Substitutions in a nanobody directed against a GIY-YIG domain

The surface covered by the nanobody consisted of several β-strands, a neighbouring helix and adjoining loops, and it mixed hydrophobic with polar and charged side chains. It belonged to the GIY-YIG domain of UPF0213 protein DP2720 from Desulfotalea psychrophila.

Target sequence: PAWFVYIVQCADGTLYTGITTNIARRITEHNSSAKGARYTRSRRPVMLVYRETCRDRSEASKREYAIKQLSPTRKRT

Starting nanobody sequence: QLQLVESGGGLVQAGGSMRLSCAASRNIGRFWMGWHRQAPGKQRELVAKIDNYQTHVADSVKGRFTISRDNTKNTVYLQMNSLKVEDTAVYYCAALNTKVFLFYWGQGTQVTVSS

The predicted pose of the binder on its target:
């Protein structure tokens, strides 16, 4: 199946990056279930702000790592 | 800082077309650029995005909406064809600087599709 890298913007304006095979399901998990990430649970609601299609999980993981090496958001516009 | 200003919204009849523009205050060639929309009572959703590698449009608008950009004018466009009443929303331009991980929103432009 296709893999995706995604970024959500949290309620506090910060960004969270992840990978998944199903973006809609994953966003629902972040907003409403214990399966969401600890980071996003305390910062709900989150909103999808970026997505990128990747060939496989390995490419998605490498891309996620590269995105996470960028400076975290220091401020919002 | 990056400022984004949307224009081109307004009232249009169902079946019609409309082109939104998003003017950026500086060069956007290295940015992820996108359009989001928020209908009354609904969550804001990604409609389309463009970067140096790929484009994406949401399934609900696939075949009807096209995103493009002109880096010489620092402008991103959303061409909306075959408009439906359910496309009524405030449309927001968005940008992500992936080098420093900063995200920017425009102020939005209203699109109203009448039957």
């Amino acid at each position: 199946p296709a893999w995706f890298v995604y970024i959500v913007q949290c309620a506090d304006g910060t960004l969270y990056t992840g990978i998944t095979t199903n973006i809609a399901r994953r966003i629902t998990e972040h907003n409403s279930s214990a399966k969401g990430a600890r980071y996003t649970r305390s910062r709900r609601p989150v909103m999808l702000v970026y997505r990128e299609t990747c060939r496989d999980r390995s490419e998605a993981s490498k891309r996620e790592y590269a995105i996470k090496q960028l400076s975290p958001t220091r401020k919002r516009t | 800082q990056l400022q984004l200003v949307e224009s081109g919204g307004g009232l249009v009849q169902a079946g019609g077309s409309m082109r939104l523009s998003c003017a950026a205050s500086r060069n956007i060639g290295r940015f992820w650029m996108g359009w989001h929309r928020q209908a009354p009572g609904k969550q804001r959703e990604l409609v389309a995005k463009i970067d140096n590698y790929q484009t994406h449009v949401a399934d609900s608008v696939k075949g009807r909406f096209t995103i493009s950009r002109d880096n010489t004018k620092n402008t991103v466009y959303l061409q909306m064809n075959s408009l439906k009443v359910e496309d009524t929303a405030v449309y927001y331009c968005a940008a992500l600087n992936t080098k420093v991980f900063l995200f920017y929103w425009g102020q939005g432009t209203q699109v109203t599709v009448s039957s």

Residues are numbered sequentially along each chain, not by an antibody scheme. All structures and binding changes described here were computed predictions, not laboratory observations. Each mutant was made from the template, the best design up to that point, and a substitution was kept only if it improved on that template.

The F101V substitution shortened a CDR3 side chain that lay against target I7, L15, I67, L70 and P72. After this change, the predicted affinity was lower. The mutant could not be placed reliably on the target, so a loss of hydrophobic contact in this template was only a possible explanation.

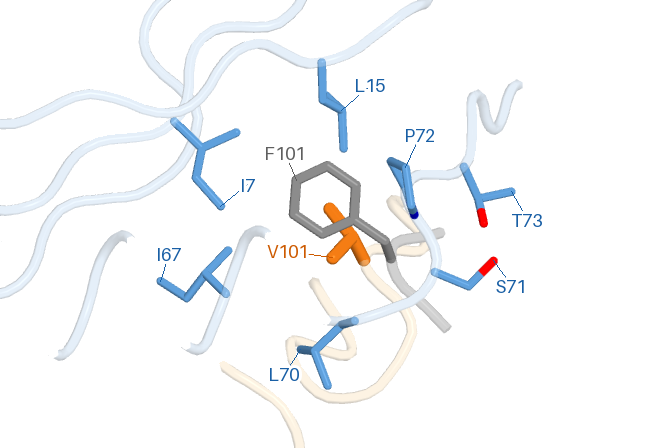
Binder F101V, with the old side chain gray, the new one orange, and target residues including I7, L15, I67 and L70 blue. Each close-up shows one of several predicted models, with close polar atoms joined by dashes; a bond that most other predictions lack is treated as absent in the text.

In CDR2, K49Q replaced a lysine that hydrogen-bonded to the backbone of target R51. The mutant was classified by the model as affinity-enhancing and became the template. Glutamine kept the hydrogen bond and also rested against target Y50 and R51. A neutral amide probably sat more easily beside arginine than a positive charge did.

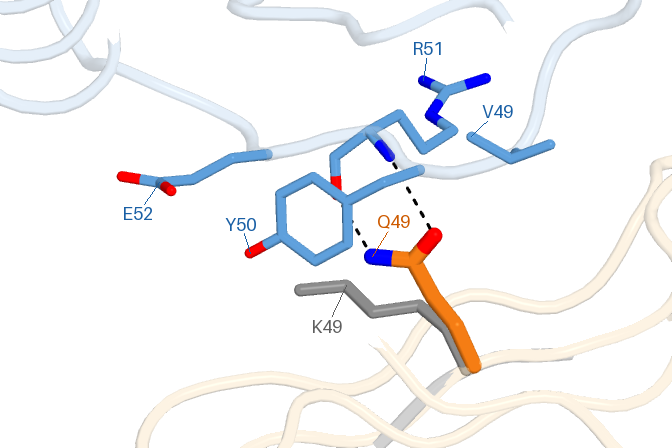
Binder K49Q with target V49, Y50, R51 and E52.

L96M altered a CDR3 leucine that only grazed target I7 and L15. This variant was predicted to perform worse than the template. Methionine reached target Y50, but binder Q49 lost its contact with that tyrosine and binder D51 lost its hydrogen bond to it. The longer side chain may have disturbed its neighbours.

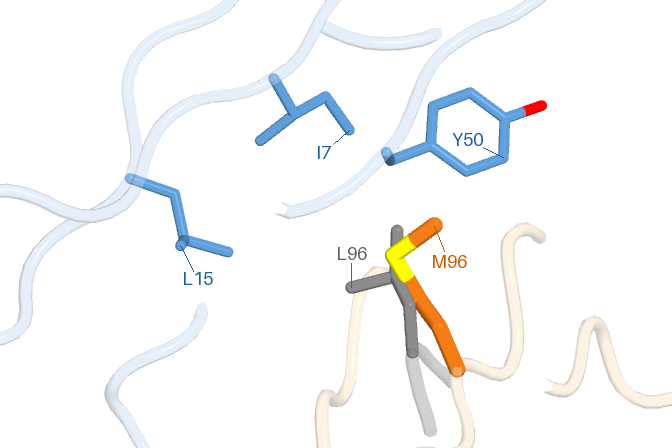
Binder L96M with target I7, L15 and Y50.

H56E put an acid in place of a CDR2 histidine that leaned on target R51. After the substitution, the computed affinity was lower, although glutamate formed a salt bridge with R51 and hydrogen bonds to target T53. Binder D51 now lay close to target E52, and repulsion between these acids may have outweighed the gains.

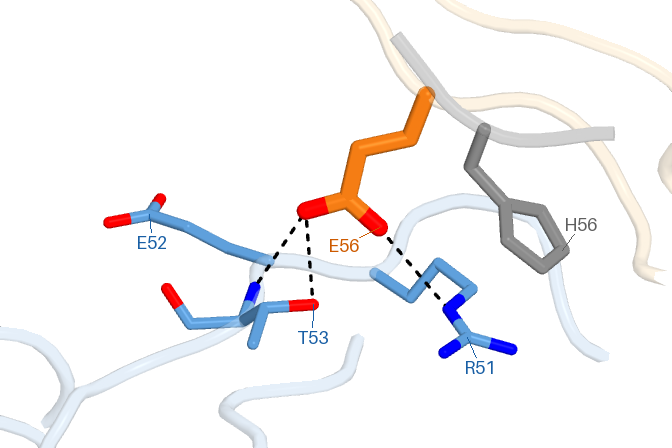
Binder H56E with target R51, E52 and T53.

In CDR1, W32T removed a large ring system that touched target Y50 and I67. The prediction classified the mutant as affinity-neutral. Threonine retained contact with Y50, and binder L96 now reached it too, while binder D51 lost its hydrogen bond there. The gains and losses apparently balanced.

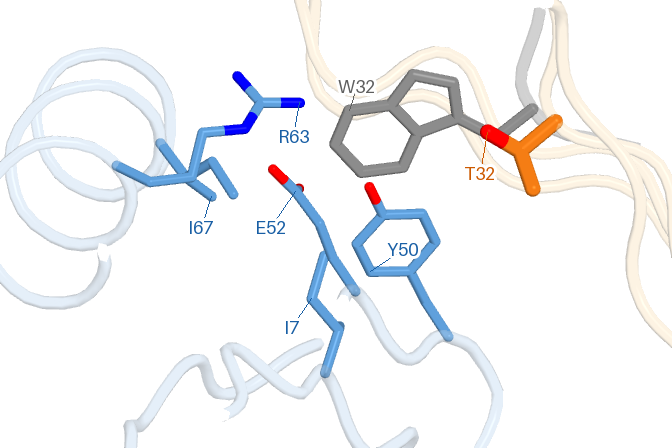
Binder W32T with target Y50, E52, R63 and I67.

Q49I exchanged the glutamine that contacted target Y50 and R51 and hydrogen-bonded to the R51 backbone. In the model, this variant performed worse than the template. Isoleucine touched both residues but could not make the hydrogen bond, which suggested that packing alone was insufficient here.

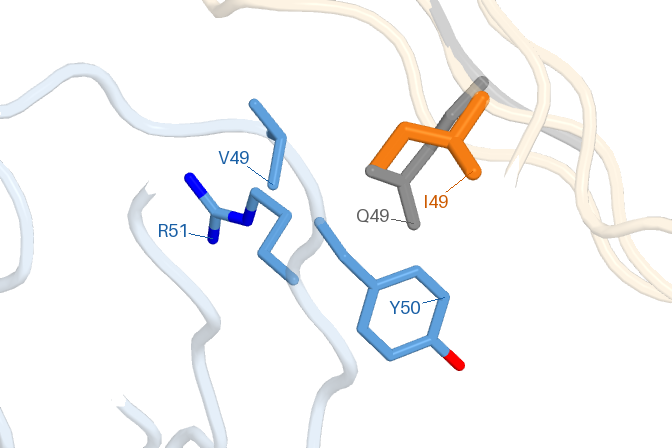
Binder Q49I with target V49, Y50 and R51.

F103I changed a CDR3 phenylalanine that covered target L15 and V49. Afterwards, the predicted affinity was about the same. Isoleucine met target Q9 and V49, while binder F101 lost contact with target L70. A branched hydrophobic side chain seemed an adequate substitute for the ring.

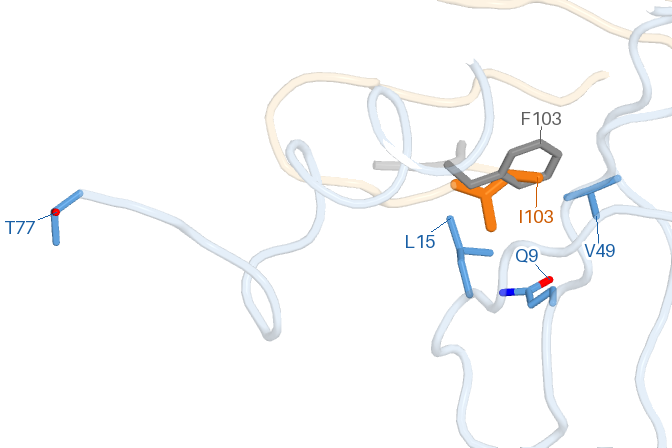
Binder F103I with target Q9, L15 and V49.

Q54H replaced a CDR2 glutamine that hydrogen-bonded to the backbone of target T53. The computed classification was affinity-neutral. Histidine made no persistent contact with the target, so the original bond probably contributed little.

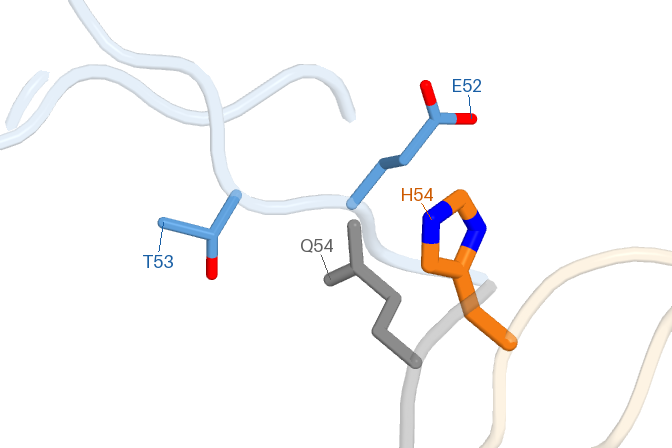
Binder Q54H with target E52 and T53.

T98S removed a methyl group from a CDR3 threonine that brushed target L70. The variant was predicted to fare worse than the template. Serine made the same faint contact, but binder L46 parted from target L48, and binder D51 lost its hydrogen bond to target Y50. The effect may have been indirect, since the local contacts did not explain it.

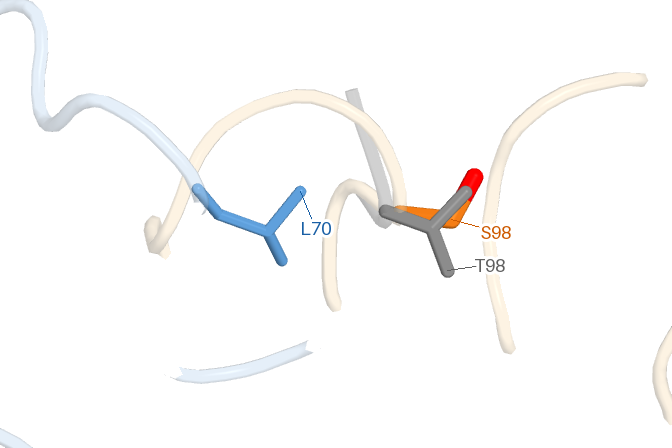
Binder T98S with target L70.

W32A reduced the tryptophan lying against target Y50 and I67 to a methyl side chain. After this substitution, the predicted affinity was higher, and the mutant, which also carried K49Q, became the template. Alanine still touched Y50, and binder L96 and T98 both settled against it, although binder D51 lost its hydrogen bond. Removing bulk probably let CDR3 approach the tyrosine. Threonine at position 32, being larger than alanine, had brought in only L96.

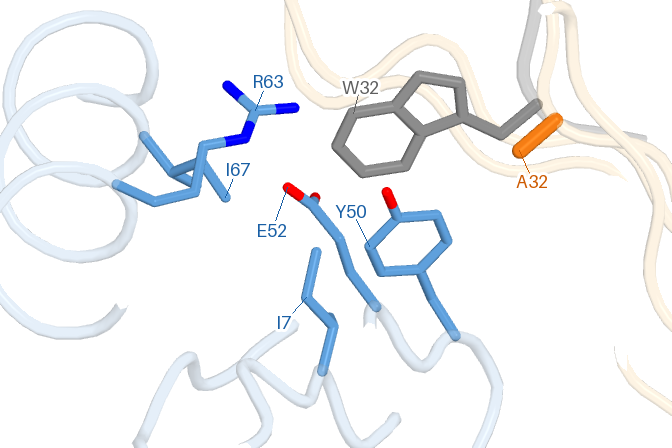
Binder W32A with target Y50, E52, R63 and I67.

V100M lengthened a CDR3 residue in marginal contact with target L70. The model classified the mutant as affinity-neutral. Methionine found no stable partner, and binder F101 traded target I7 for P72. Position 100 appeared to be peripheral.

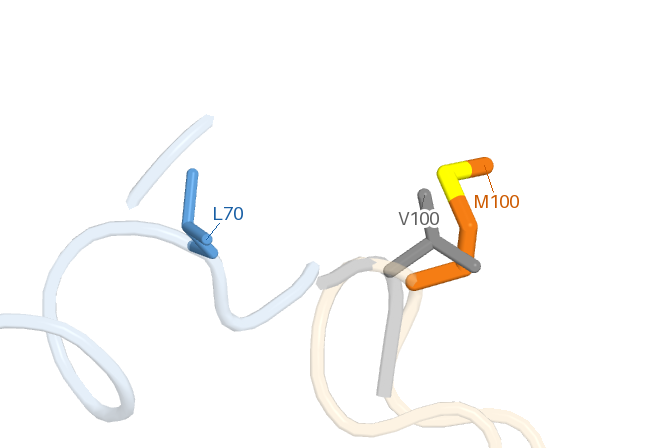
Binder V100M with target L70.

F101V was next made in the template carrying Q49 and A32, where the phenylalanine contacted target I7, L15, I67 and S71. The variant was predicted to perform on par with the template. Valine lay against target L15 and L70. Because the same substitution had been unfavorable in the starting design, the need for the ring seemed to depend on the surrounding interface.

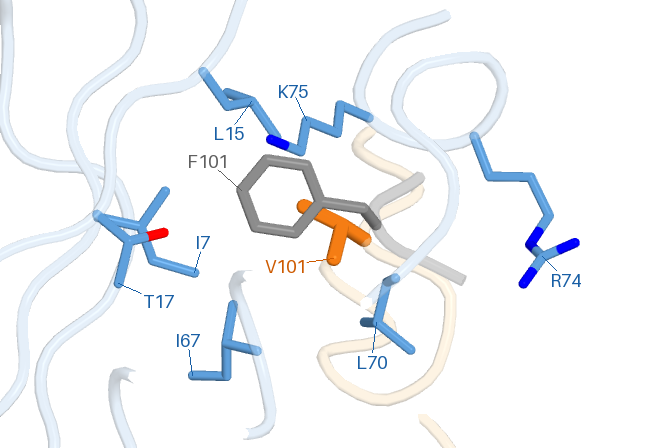
Binder F101V with target I7, L15, T17, I67 and L70.

F103G removed the side chain that rested on target V49 and R76. After the change, the computed affinity was far lower. Glycine held no lasting contact with the target. Since isoleucine had been tolerated, the likely cause was the loss of hydrophobic bulk, perhaps with added loop flexibility.

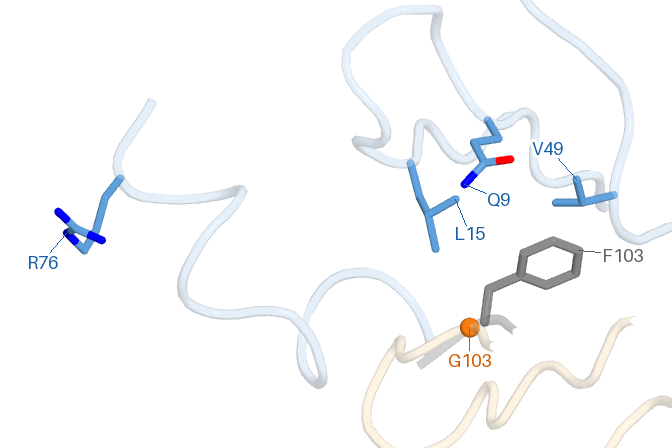
Binder F103G with target Q9, L15, V49 and R76.

H56N put a small amide in place of the histidine beside target R51. The predicted classification was affinity-reducing. Asparagine only skimmed target R51 and T53. Together with H56E, this suggested that the histidine ring offered the arginine a packing surface that neither replacement supplied.

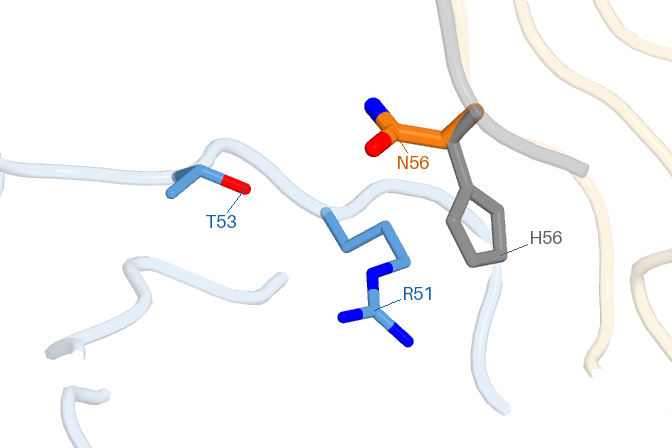
Binder H56N with target R51 and T53.

T98L enlarged the threonine that now touched target Y50. The variant was predicted to perform better than the template and took its place. Leucine contacted the same tyrosine, probably presenting more nonpolar surface to its ring. The result agreed in direction with the earlier loss from serine, although that template had lacked this contact.

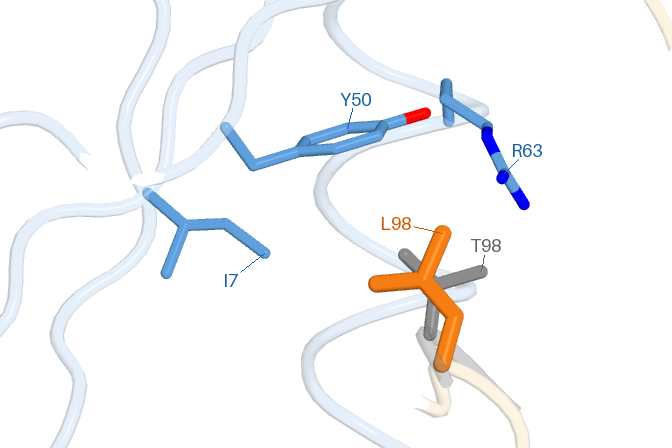
Binder T98L with target I7, Y50 and R63.

L96V shortened the other leucine lying against target Y50. After this substitution, the predicted affinity was far lower. Valine still touched Y50, and binder F101 gained contact with target L70, so the contacts did not explain the large loss. With methionine also unfavorable, the position may have required the particular shape of leucine.

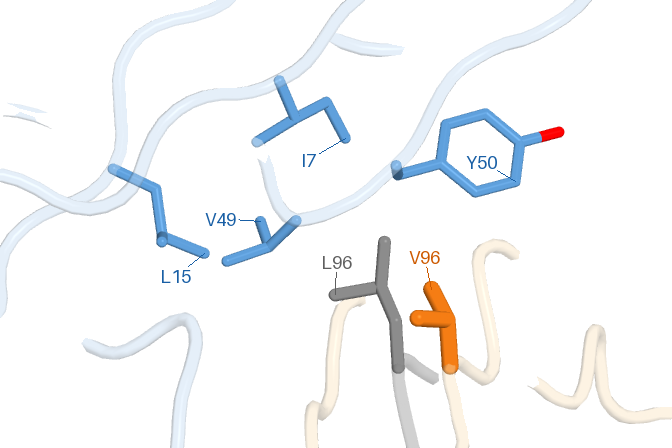
Binder L96V with target I7, L15, V49 and Y50.

The best design overall carried W32A, K49Q and T98L. It was predicted to bind far better than the starting nanobody, and its interface was modelled with moderate confidence.

Final nanobody sequence: QLQLVESGGGLVQAGGSMRLSCAASRNIGRFAMGWHRQAPGKQRELVAQIDNYQTHVADSVKGRFTISRDNTKNTVYLQMNSLKVEDTAVYYCAALNLKVFLFYWGQGTQVTVSS

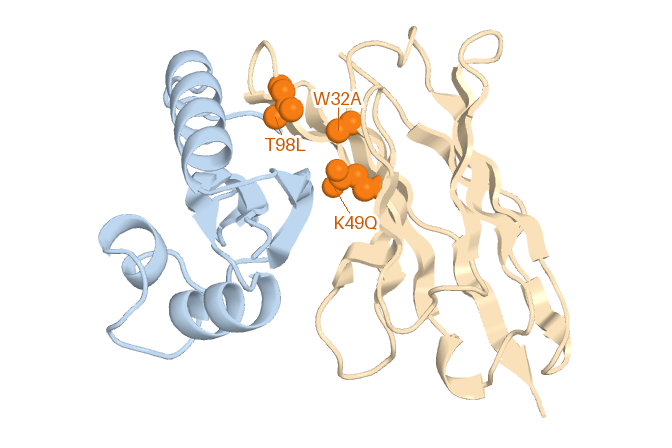
The final complex, with the target pale blue, the binder pale orange, and the substituted side chains A32, Q49 and L98 as orange spheres.

The predictions favored a binder that enclosed target Y50, with a small alanine at position 32 and leucines at 96 and 98. Beside target R51, they favored a neutral hydrogen-bonding glutamine at binder position 49 and a histidine ring at 56. Binder position 103 needed hydrophobic bulk over target V49, either phenylalanine or isoleucine. Binder F101 covered the patch around target L15 and I67, where valine sufficed only in a later template. Framework residues H36, R44, L46 and W105 also contacted the target but were never varied, while binder positions 54 and 100 tolerated the substitutions tried.

The changes the predictions most disfavored in the binder were glycine at 103 and valine at 96. They also argued against methionine at 96, serine at 98, isoleucine at 49, and asparagine or glutamate at 56, even though glutamate added a salt bridge.